# Side-chain requirements of a nanobody interface with Bsr1458

The target was Bsr1458, a protein from *Bradyrhizobium*. The site addressed by the nanobody comprised a helical stretch, the loop that follows it and the neighbouring strands.

Target sequence: MIYVVATLTIKPETRAEFIAGATACIKETRKEPGNIAYDMHESVTDPTKMVFVEQWESAEALVPHRAMEHMKTFGRIAVKCFMAPPKVEIITPEKVETR

Starting nanobody sequence: EVQLVESGGGLVQPGGSLRLSCAASGFNFDFFAMSWVRQAPGKGLEWVATISIGGGSTDYVDSVKGRFTISRDNAKKSLYLQMNSLRAEDTAVYYCAAHFVLPPGSPDSALYRGQGTLVTVSS

Predicted structure:
Amino acid sequence: MIYVVATLTIKPETRAEFIAGATACIKETRKEPGNIAYDMHESVTDPTKMVFVEQWESAEALVPHRAMEHMKTFGRIAVKCFMAPPKVEIITPEKVETR
Amino acid sequence: EVQLVESGGGLVQPGGSLRLSCAASGFNFDFFAMSWVRQAPGKGLEWVATISIGGGSTDYVDSVKGRFTISRDNAKKSLYLQMNSLRAEDTAVYYCAAHFVLPPGSPDSALYRGQGTLVTVSS
């Protein structure tokens, strides 16, 4: 089980287009085998920051995910919206404690 | 216009070395993870190596580990593949590819791909 945290910085004028593209991608990604959780969040203190928080059964599930048509469709939208290099962190937790 | 232009291919003897280059223009090269993919004659595309957006993480197909080194120079908007200890089975057209999200990549995940450079390893 892994987490992925992708931090994106988006041009303000493209925000609506980016959110629409992300919403469509989220819907399809949640149907993928091995996806546990997948959602995008806006920073409340910086309106240019968008953060995907993802949970996958394994790193192996990410390989087919990156080739899915909904990922390519979103990618073509998203790359026009970026103001800075994306930061993507793939996290293998030692332990997850739910309270 | 997005361009990825590969160079450095050629004819080399088994055991030899080549350095491939890929020059990028028309997009924010620094925002993309990059890979090399290859196509041997009559075969499908095979992923060879991937390098992360910042260059801090690399990965390779098992058959080239220890022989090939992927690198990038974001200031020059360029991607490289140093190929050492070349074998006949490395004969292929090598393509530079740009990816939306980080590795591990597959040949099917590229947003942009160049026209390729031919590497022939033969006596």
């Amino acid at each position: 089980m892994i987490y992925v945290v992708a931090t994106l910085t988006i041009k303000p004028e493209t925000r609506a287009e980016f959110i629409a593209g992300a919403t469509a991608c989220i819907k399809e990604t949640r149907k993928e085998p091995g996806n546990i959780a997948y959602d995008m969040h806006e920073s409340v203190t910086d309106p240019t920051k968008m953060v995907f928080v993802e949970q996958w059964e394994s790193a192996e599930a990410l390989v087919p995910h990156r080739a899915m048509e909904h990922m390519k469709t979103f990618g073509r939208i998203a790359v026009k919206c970026f103001m800075a290099p994306p930061k993507v962190e793939i996290i293998t937790p030692e332990k997850v404690e739910t309270r | 216009e997005v361009q990825l232009v590969e160079s450095g291919g050629g004819l080399v003897q088994p055991g030899g070395s080549l350095r491939l280059s890929c020059a990028a223009s028309g997009f924010n090269f620094d925002f993309f993870a990059m890979s090399w993919v290859r196509q041997a004659p009559g075969k499908g595309l095979e992923w060879v190596a991937t390098i992360s957006i910042g260059g801090g993480s690399t990965d390779y197909v098992d058959s080239v580990k220890g022989r090939f080194t992927i690198s990038r120079d974001n200031a020059k908007k360029s991607l490289y593949l140093q190929m050492n200890s070349l074998r006949a089975e490395d004969t292929a057209v090598y393509y530079c590819a740009a990816h939306f999200v980080l590795p591990p990549g597959s040949p099917d995940s590229a947003l942009y791909r160049g026209q390729g450079t031919l590497v022939t390893v033969s006596s």

Nothing was measured in the laboratory: all structures were predicted, and each effect was judged from a computed assessment of the interface. Residues were numbered sequentially along each chain, without an antibody numbering scheme. Each step was made on, and compared with, the best design so far, called the template.

In the starting model, Phe31 of the binder's first complementarity-determining region (CDR1) lay against the target loop from Phe82 to Pro85, and Phe32 met target Val79. From CDR3, Phe100 rested on target Met71, Phe74, Gly75, Ala78 and Phe82, Ser109 on Arg66, and Leu111 on Gly75. Backbone hydrogen bonds joined binder Pro103 to target Arg66 and binder Asp108 to target Lys72.

## The target loop and the surroundings of Arg66

The first step, S109L/Y112N in CDR3, lowered computed binding. Ser109 had rested against target Arg66, while Tyr112 had only grazed target Val79. The variant could not be placed on the target with confidence, so its contacts offered no explanation and neither edit could be singled out. The starting design remained the template.

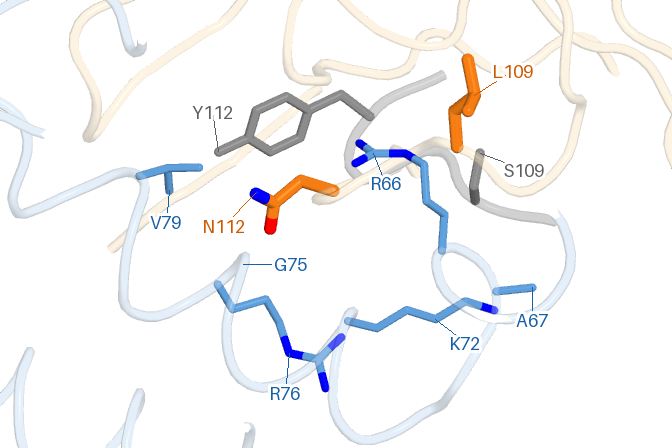
S109L/Y112N near target Arg66, Ala67 and Val79, with old side chains in gray, new ones in orange and target residues in blue. Only one of the repeated predictions is pictured each time, with dashes for its possible hydrogen bonds; the text follows the consensus of the predictions, so the two can differ.

With F31V in CDR1, the nanobody was predicted to bind more weakly, and the edit was dropped. Phenylalanine had spanned target Phe82, Met83, Ala84 and Pro85, whereas valine reached only Phe82 and Pro85. In this template, the small branched side chain probably left too much of the loop uncovered.

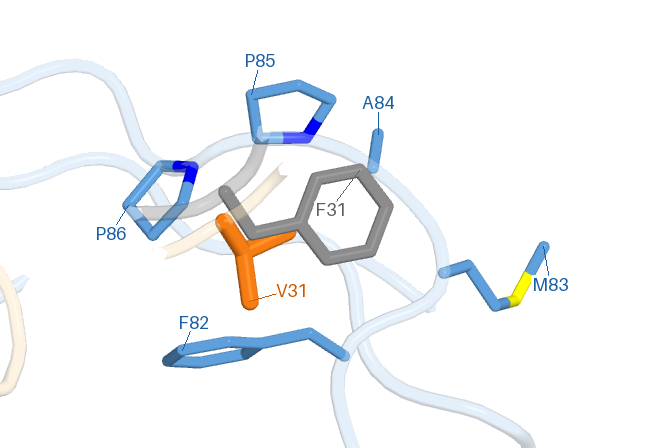
F31V beside the target loop from Phe82 to Pro86.

F31M/D108F made predicted binding much weaker and was also discarded. It replaced both the ring that lay on the target loop and the CDR3 aspartate that had a backbone hydrogen bond to target Lys72. No reliable arrangement of the complex emerged, leaving the contribution of each edit unknown.

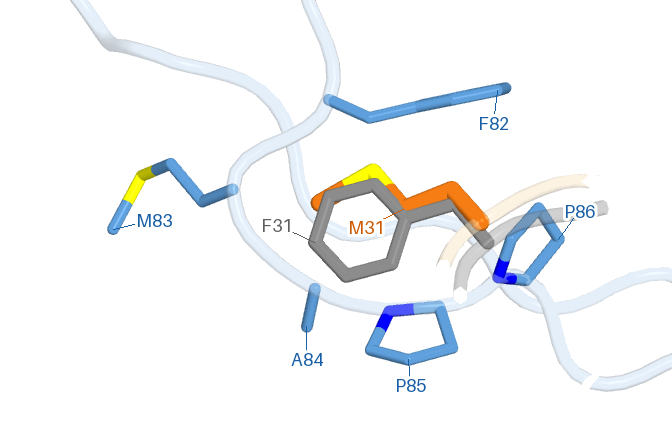
F31M with target Phe82, Met83, Ala84, Pro85 and Pro86.

P104D in CDR3 left computed binding essentially unchanged. Proline had made only glancing contact with target Arg66, and aspartate was similarly peripheral to Val63 and Arg66. The new acid formed no salt bridge with the arginine, and the backbone hydrogen bond from binder Pro103 disappeared. The template was retained.

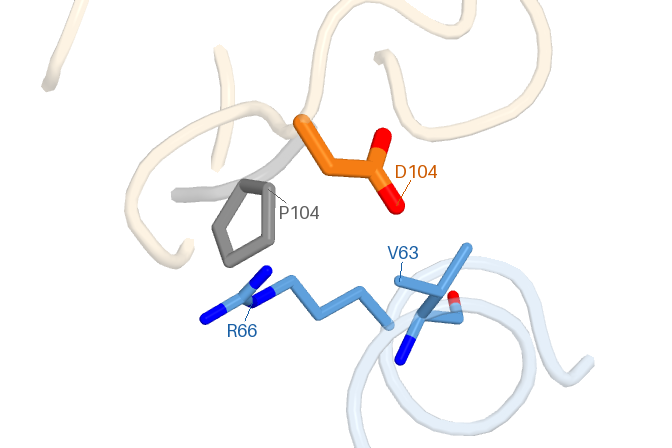
P104D near target Val63 and Arg66.

After F32L in CDR1, the design was predicted to bind more tightly and became the template. Leucine lay against target Val79, as phenylalanine had. The contacts changed in CDR3 instead, where Val101 and Pro104 came against target Arg66 and Pro103 lost its hydrogen bond to it. A smaller hydrophobic residue may have preserved the local fit while letting CDR3 settle differently.

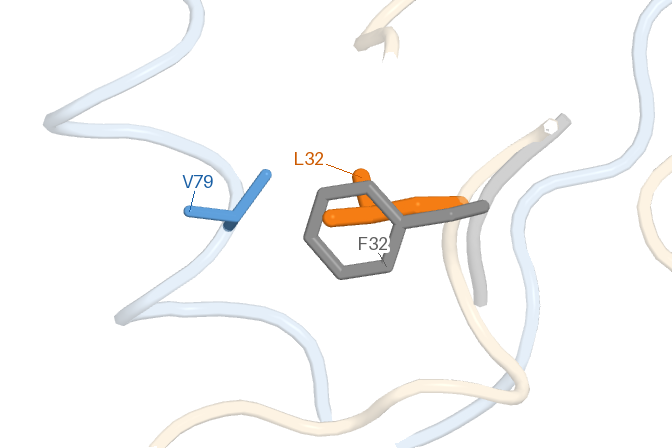
F32L next to target Val79.

On the Leu32 template, F31V/P104F produced no appreciable change in predicted binding and was not kept. Val31 retained target Phe82 and reached Val79 but gave up Met83, Ala84 and Pro85, while binder Ile53 picked up Pro85. Phe104 kept the proline's contact with target Arg66 but not Val63. Since F31V alone had been unfavorable, the rearranged contacts, the second edit or the Leu32 background may have compensated.

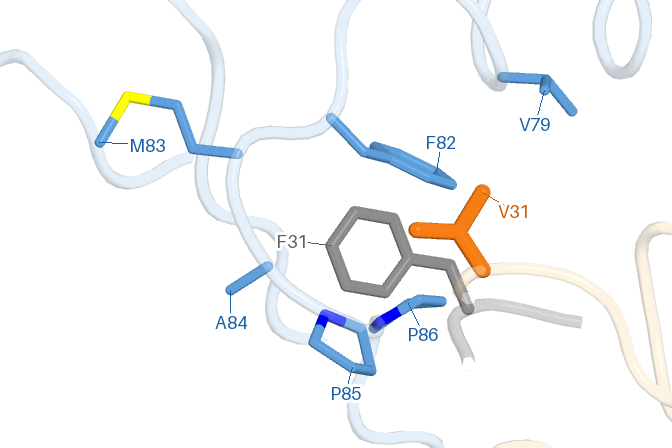
F31V with target Val79 and the loop from Phe82 to Pro86.

The CDR3 variant S109A was expected to bind about as well as the template, which stayed in place. Alanine touched target Arg66 as serine had, although binder Pro104 lost contact with target Val63. The serine hydroxyl therefore seemed to contribute little.

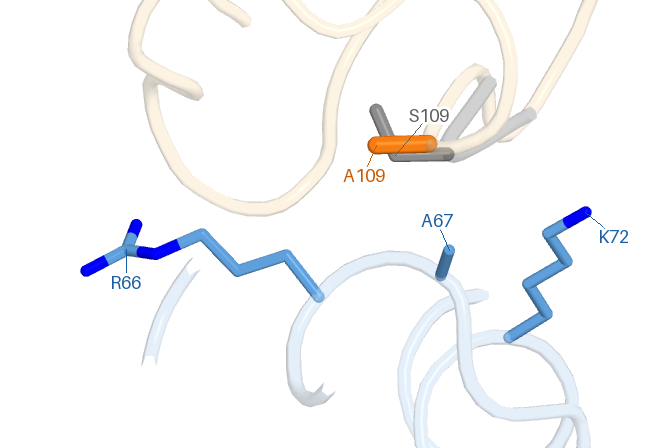
S109A near target Arg66, Ala67 and Lys72.

## The Pro86 edge and the helical face

Computed binding held steady with I53S/V101P, in CDR2 and CDR3, and neither edit was carried forward. Ile53 had touched target Pro86, but serine found no stable partner, and position 101 moved from target Arg66 to Pro86. Binder Leu102 gained target Arg66 and Val88, and Pro103 gained Ile90. Meanwhile, binder Phe100 lost target Met71 and Phe74, and Pro104 lost Val63. Gains on the strand appeared to offset losses on the helical surface.

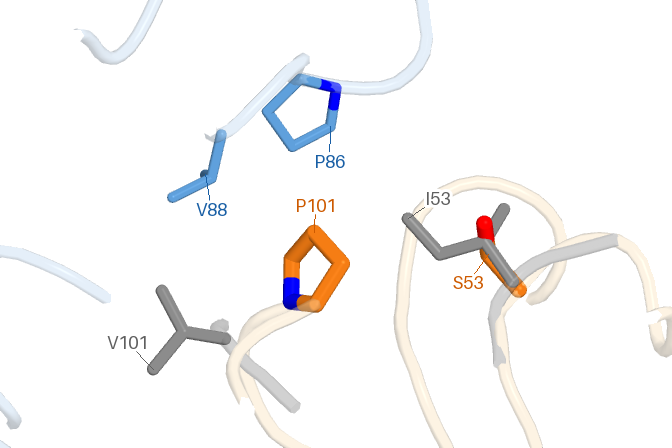
I53S/V101P near target Pro86 and Val88, with the old binder superimposed on the new pose.

N28P/V101L, in CDR1 and CDR3, made predicted binding much stronger, and both edits joined Leu32 in the template. Asn28 had lacked a consistent contact, whereas proline lay on target Val79. Val101 had touched target Arg66, whereas leucine reached the nonpolar Pro86 and Val88. Binder Phe100 also gained target Val79, Leu102 met Arg66, and Pro103 recovered its hydrogen bond, although Pro104 drew away from Val63 and Arg66. The pair plausibly extended hydrophobic contact onto the strand without sacrificing the helical face, but neither edit was tested alone.

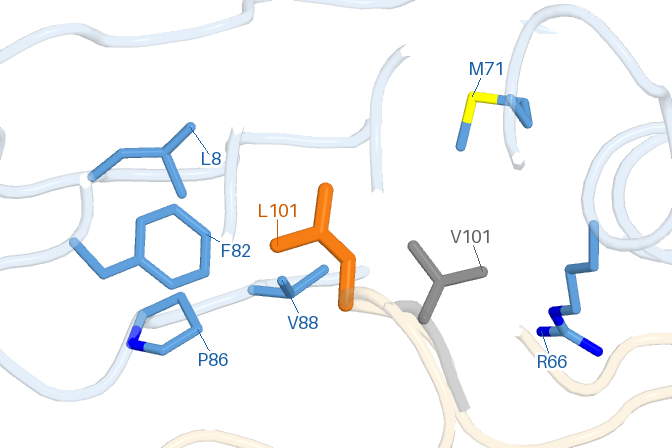
V101L among target Leu8, Arg66, Met71, Phe82, Pro86 and Val88.

The next variant, P28M/I53Y, was expected to be a weaker binder than this new template and was set aside. Methionine only brushed target Val79 and Phe82, where proline had sat against Val79, and tyrosine met target Pro85 in place of Pro86. Binder Tyr112 gained target Arg76, and Ser109 lost Ala67. Exchanging a rigid proline for a flexible chain may have loosened CDR1, though this step alone could not separate the edits.

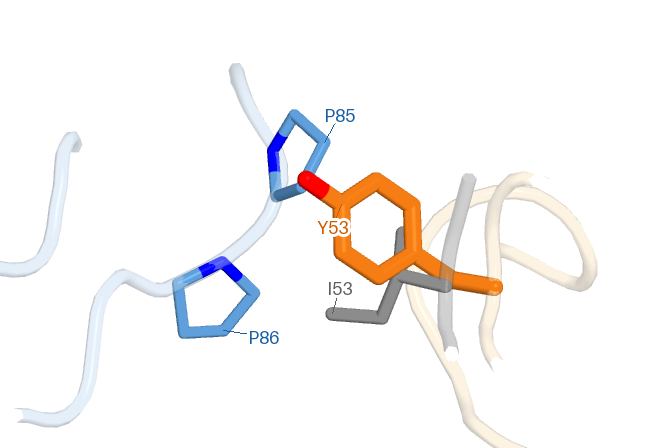
I53Y beside target Pro85 and Pro86.

With G105R/L111A in CDR3, computed binding went down sharply, and the pair was rejected. In the template, Leu111 lay across target Lys72, Gly75, Arg76 and Val79, but alanine held none of these contacts. Gly105 had skimmed target Val63 and Arg66, and arginine found no lasting partner. A new contact between binder Leu102 and target Val88 did not compensate. Uncovering the helix was a likely cause, although added positive charge near Arg66 or lost glycine flexibility could have contributed.

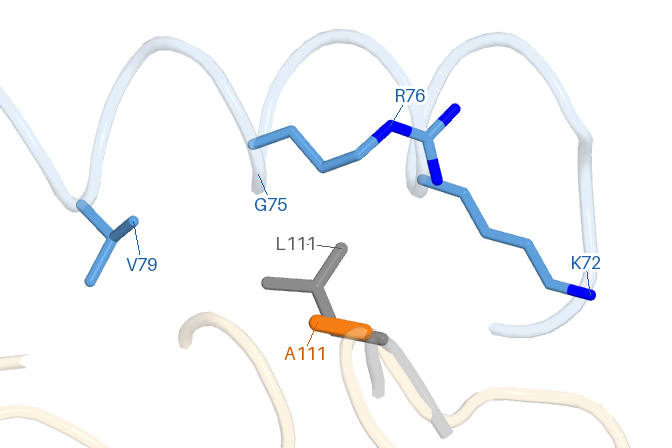
L111A opposite target Lys72, Gly75, Arg76 and Val79.

The single edit F100M weakened predicted binding, so phenylalanine stayed. Its ring had contacted target Met71, Phe74, Gly75, Ala78, Val79 and Phe82, of which methionine kept only Gly75 and Phe82. Nearby, binder Leu101 exchanged target Pro86 for Arg66, Leu102 lost Arg66, and Leu111 lost Arg76. Glycine and alanine leave room on a helix surface between larger neighbours, and a broad ring probably filled that space better than a slender chain.

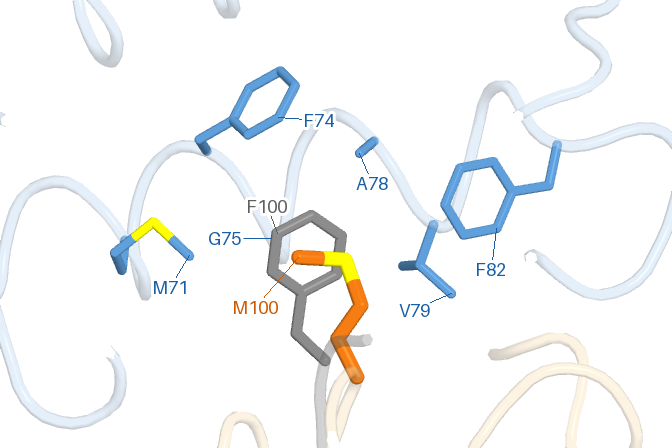
F100M among target Met71, Phe74, Gly75, Ala78, Val79 and Phe82.

The L111V variant was predicted to bind more weakly and was not adopted. Valine still touched target Lys72 and Gly75 and made a backbone hydrogen bond to Arg76, but it lost the leucine's packing against Arg76 and Val79. Binder Phe100 also lost Val79. This isolated edit suggested that position 111 needed reach as well as hydrophobic character.

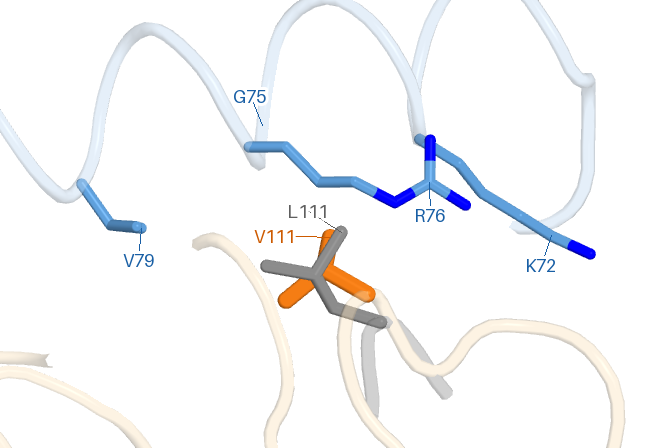
L111V with target Lys72, Gly75, Arg76 and Val79.

## CDR2 and the middle of CDR3

I53H left predicted binding about where it had been, and the template was unchanged. Histidine lay on target Pro85, whereas isoleucine had lain on Pro86. Binder Pro103 lost its hydrogen bond to target Arg66 and Ser109 its contact with Ala67, without evident net cost.

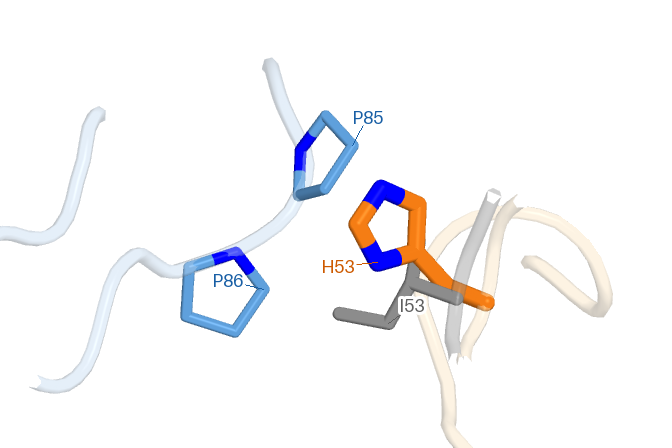
I53H next to target Pro85 and Pro86.

G105D/S109L gave what was expected to be a much weaker binder, and it was discarded. Where glycine had made only faint contact, aspartate formed a salt bridge with target Arg66, and leucine kept the serine's contacts with Arg66 and Ala67. These contacts did not explain the loss. The loop may have needed glycine's conformational freedom or a small residue at 109. Both variants containing S109L fared poorly while S109A was neutral, but the leucine was never tested alone.

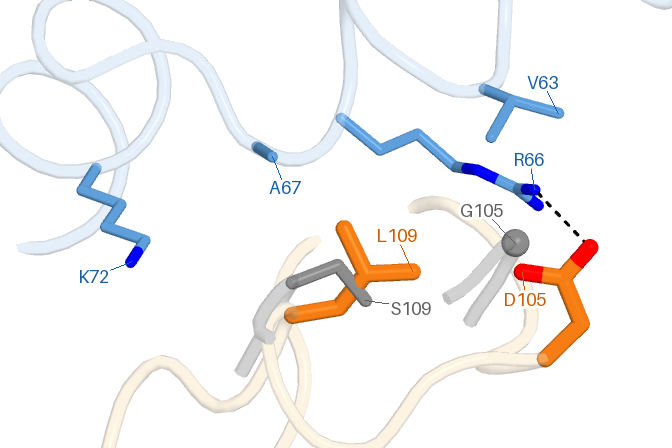
G105D/S109L near target Val63, Arg66, Ala67 and Lys72.

I53Y on its own had no appreciable effect on computed binding and was not retained. Like histidine, tyrosine moved the contact from target Pro86 to Pro85, and the hydrogen bond from binder Pro103 was lost. This tolerance pointed to P28M as the likelier cause of the earlier decline with P28M/I53Y.

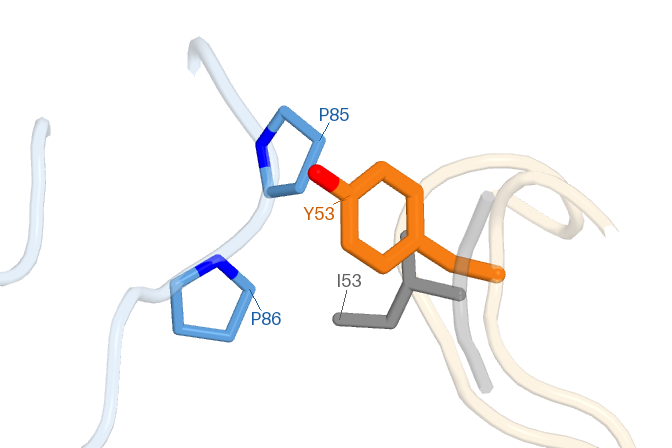
I53Y with target Pro85 and Pro86.

With I53F/P103K, the nanobody was predicted to bind far more weakly, and the template stood. Phe53 met target Pro85 instead of Pro86. Lys103 merely grazed target Arg66, to which proline had made a backbone hydrogen bond. Binder Phe100 lost target Met71, Phe74 and Ala78, while Leu101 gained Arg66 and Tyr112 gained Arg76. Because other rings were tolerated at 53, P103K was the more probable cause. The hydrogen bond had been lost harmlessly before, so an altered loop shape or repulsion from Arg66 seemed a better explanation.

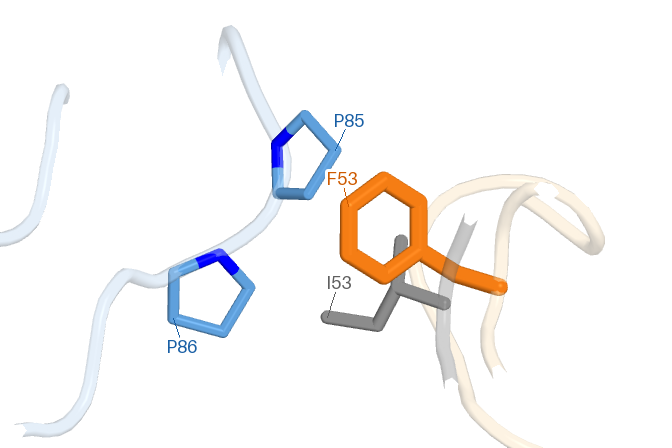
I53F beside target Pro85 and Pro86.

## The interface as a whole

The best design carried N28P/F32L/V101L. It was predicted to bind much more tightly than the starting nanobody, and its interface was modelled with moderate confidence.

Final nanobody sequence: EVQLVESGGGLVQPGGSLRLSCAASGFPFDFLAMSWVRQAPGKGLEWVATISIGGGSTDYVDSVKGRFTISRDNAKKSLYLQMNSLRAEDTAVYYCAAHFLLPPGSPDSALYRGQGTLVTVSS

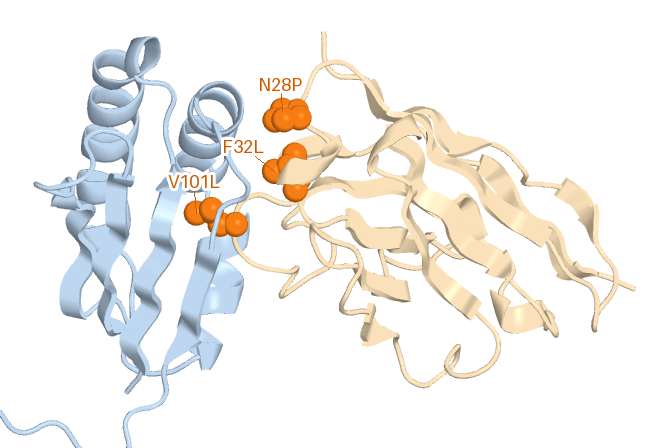
The final complex, with the target in pale blue, the binder in pale orange and the side chains changed by N28P/F32L/V101L as orange spheres.

The predictions favored well-fitted hydrophobic side chains running from the target's helical face to its strand. In CDR3, they preferred the ring of Phe100 over target Gly75 and Ala78, and the full length of Leu111 along the helix. In CDR1, they preferred leucine to phenylalanine at 32, against target Val79, while Phe31 was the safer choice for covering the target loop. Binder Pro28 and Leu101 were favored as a pair, the first on target Val79 and the second on Pro86 and Val88.

Binder positions 53 and 104 accepted varied side chains without predicted gain, and 109 accepted alanine. The predictions argued against shortening Leu111 or replacing Phe100 with methionine. On the less direct evidence of paired edits, they also disfavored giving up Pro28, enlarging Ser109, and placing charged residues at 103 or 105, even where a salt bridge with target Arg66 resulted.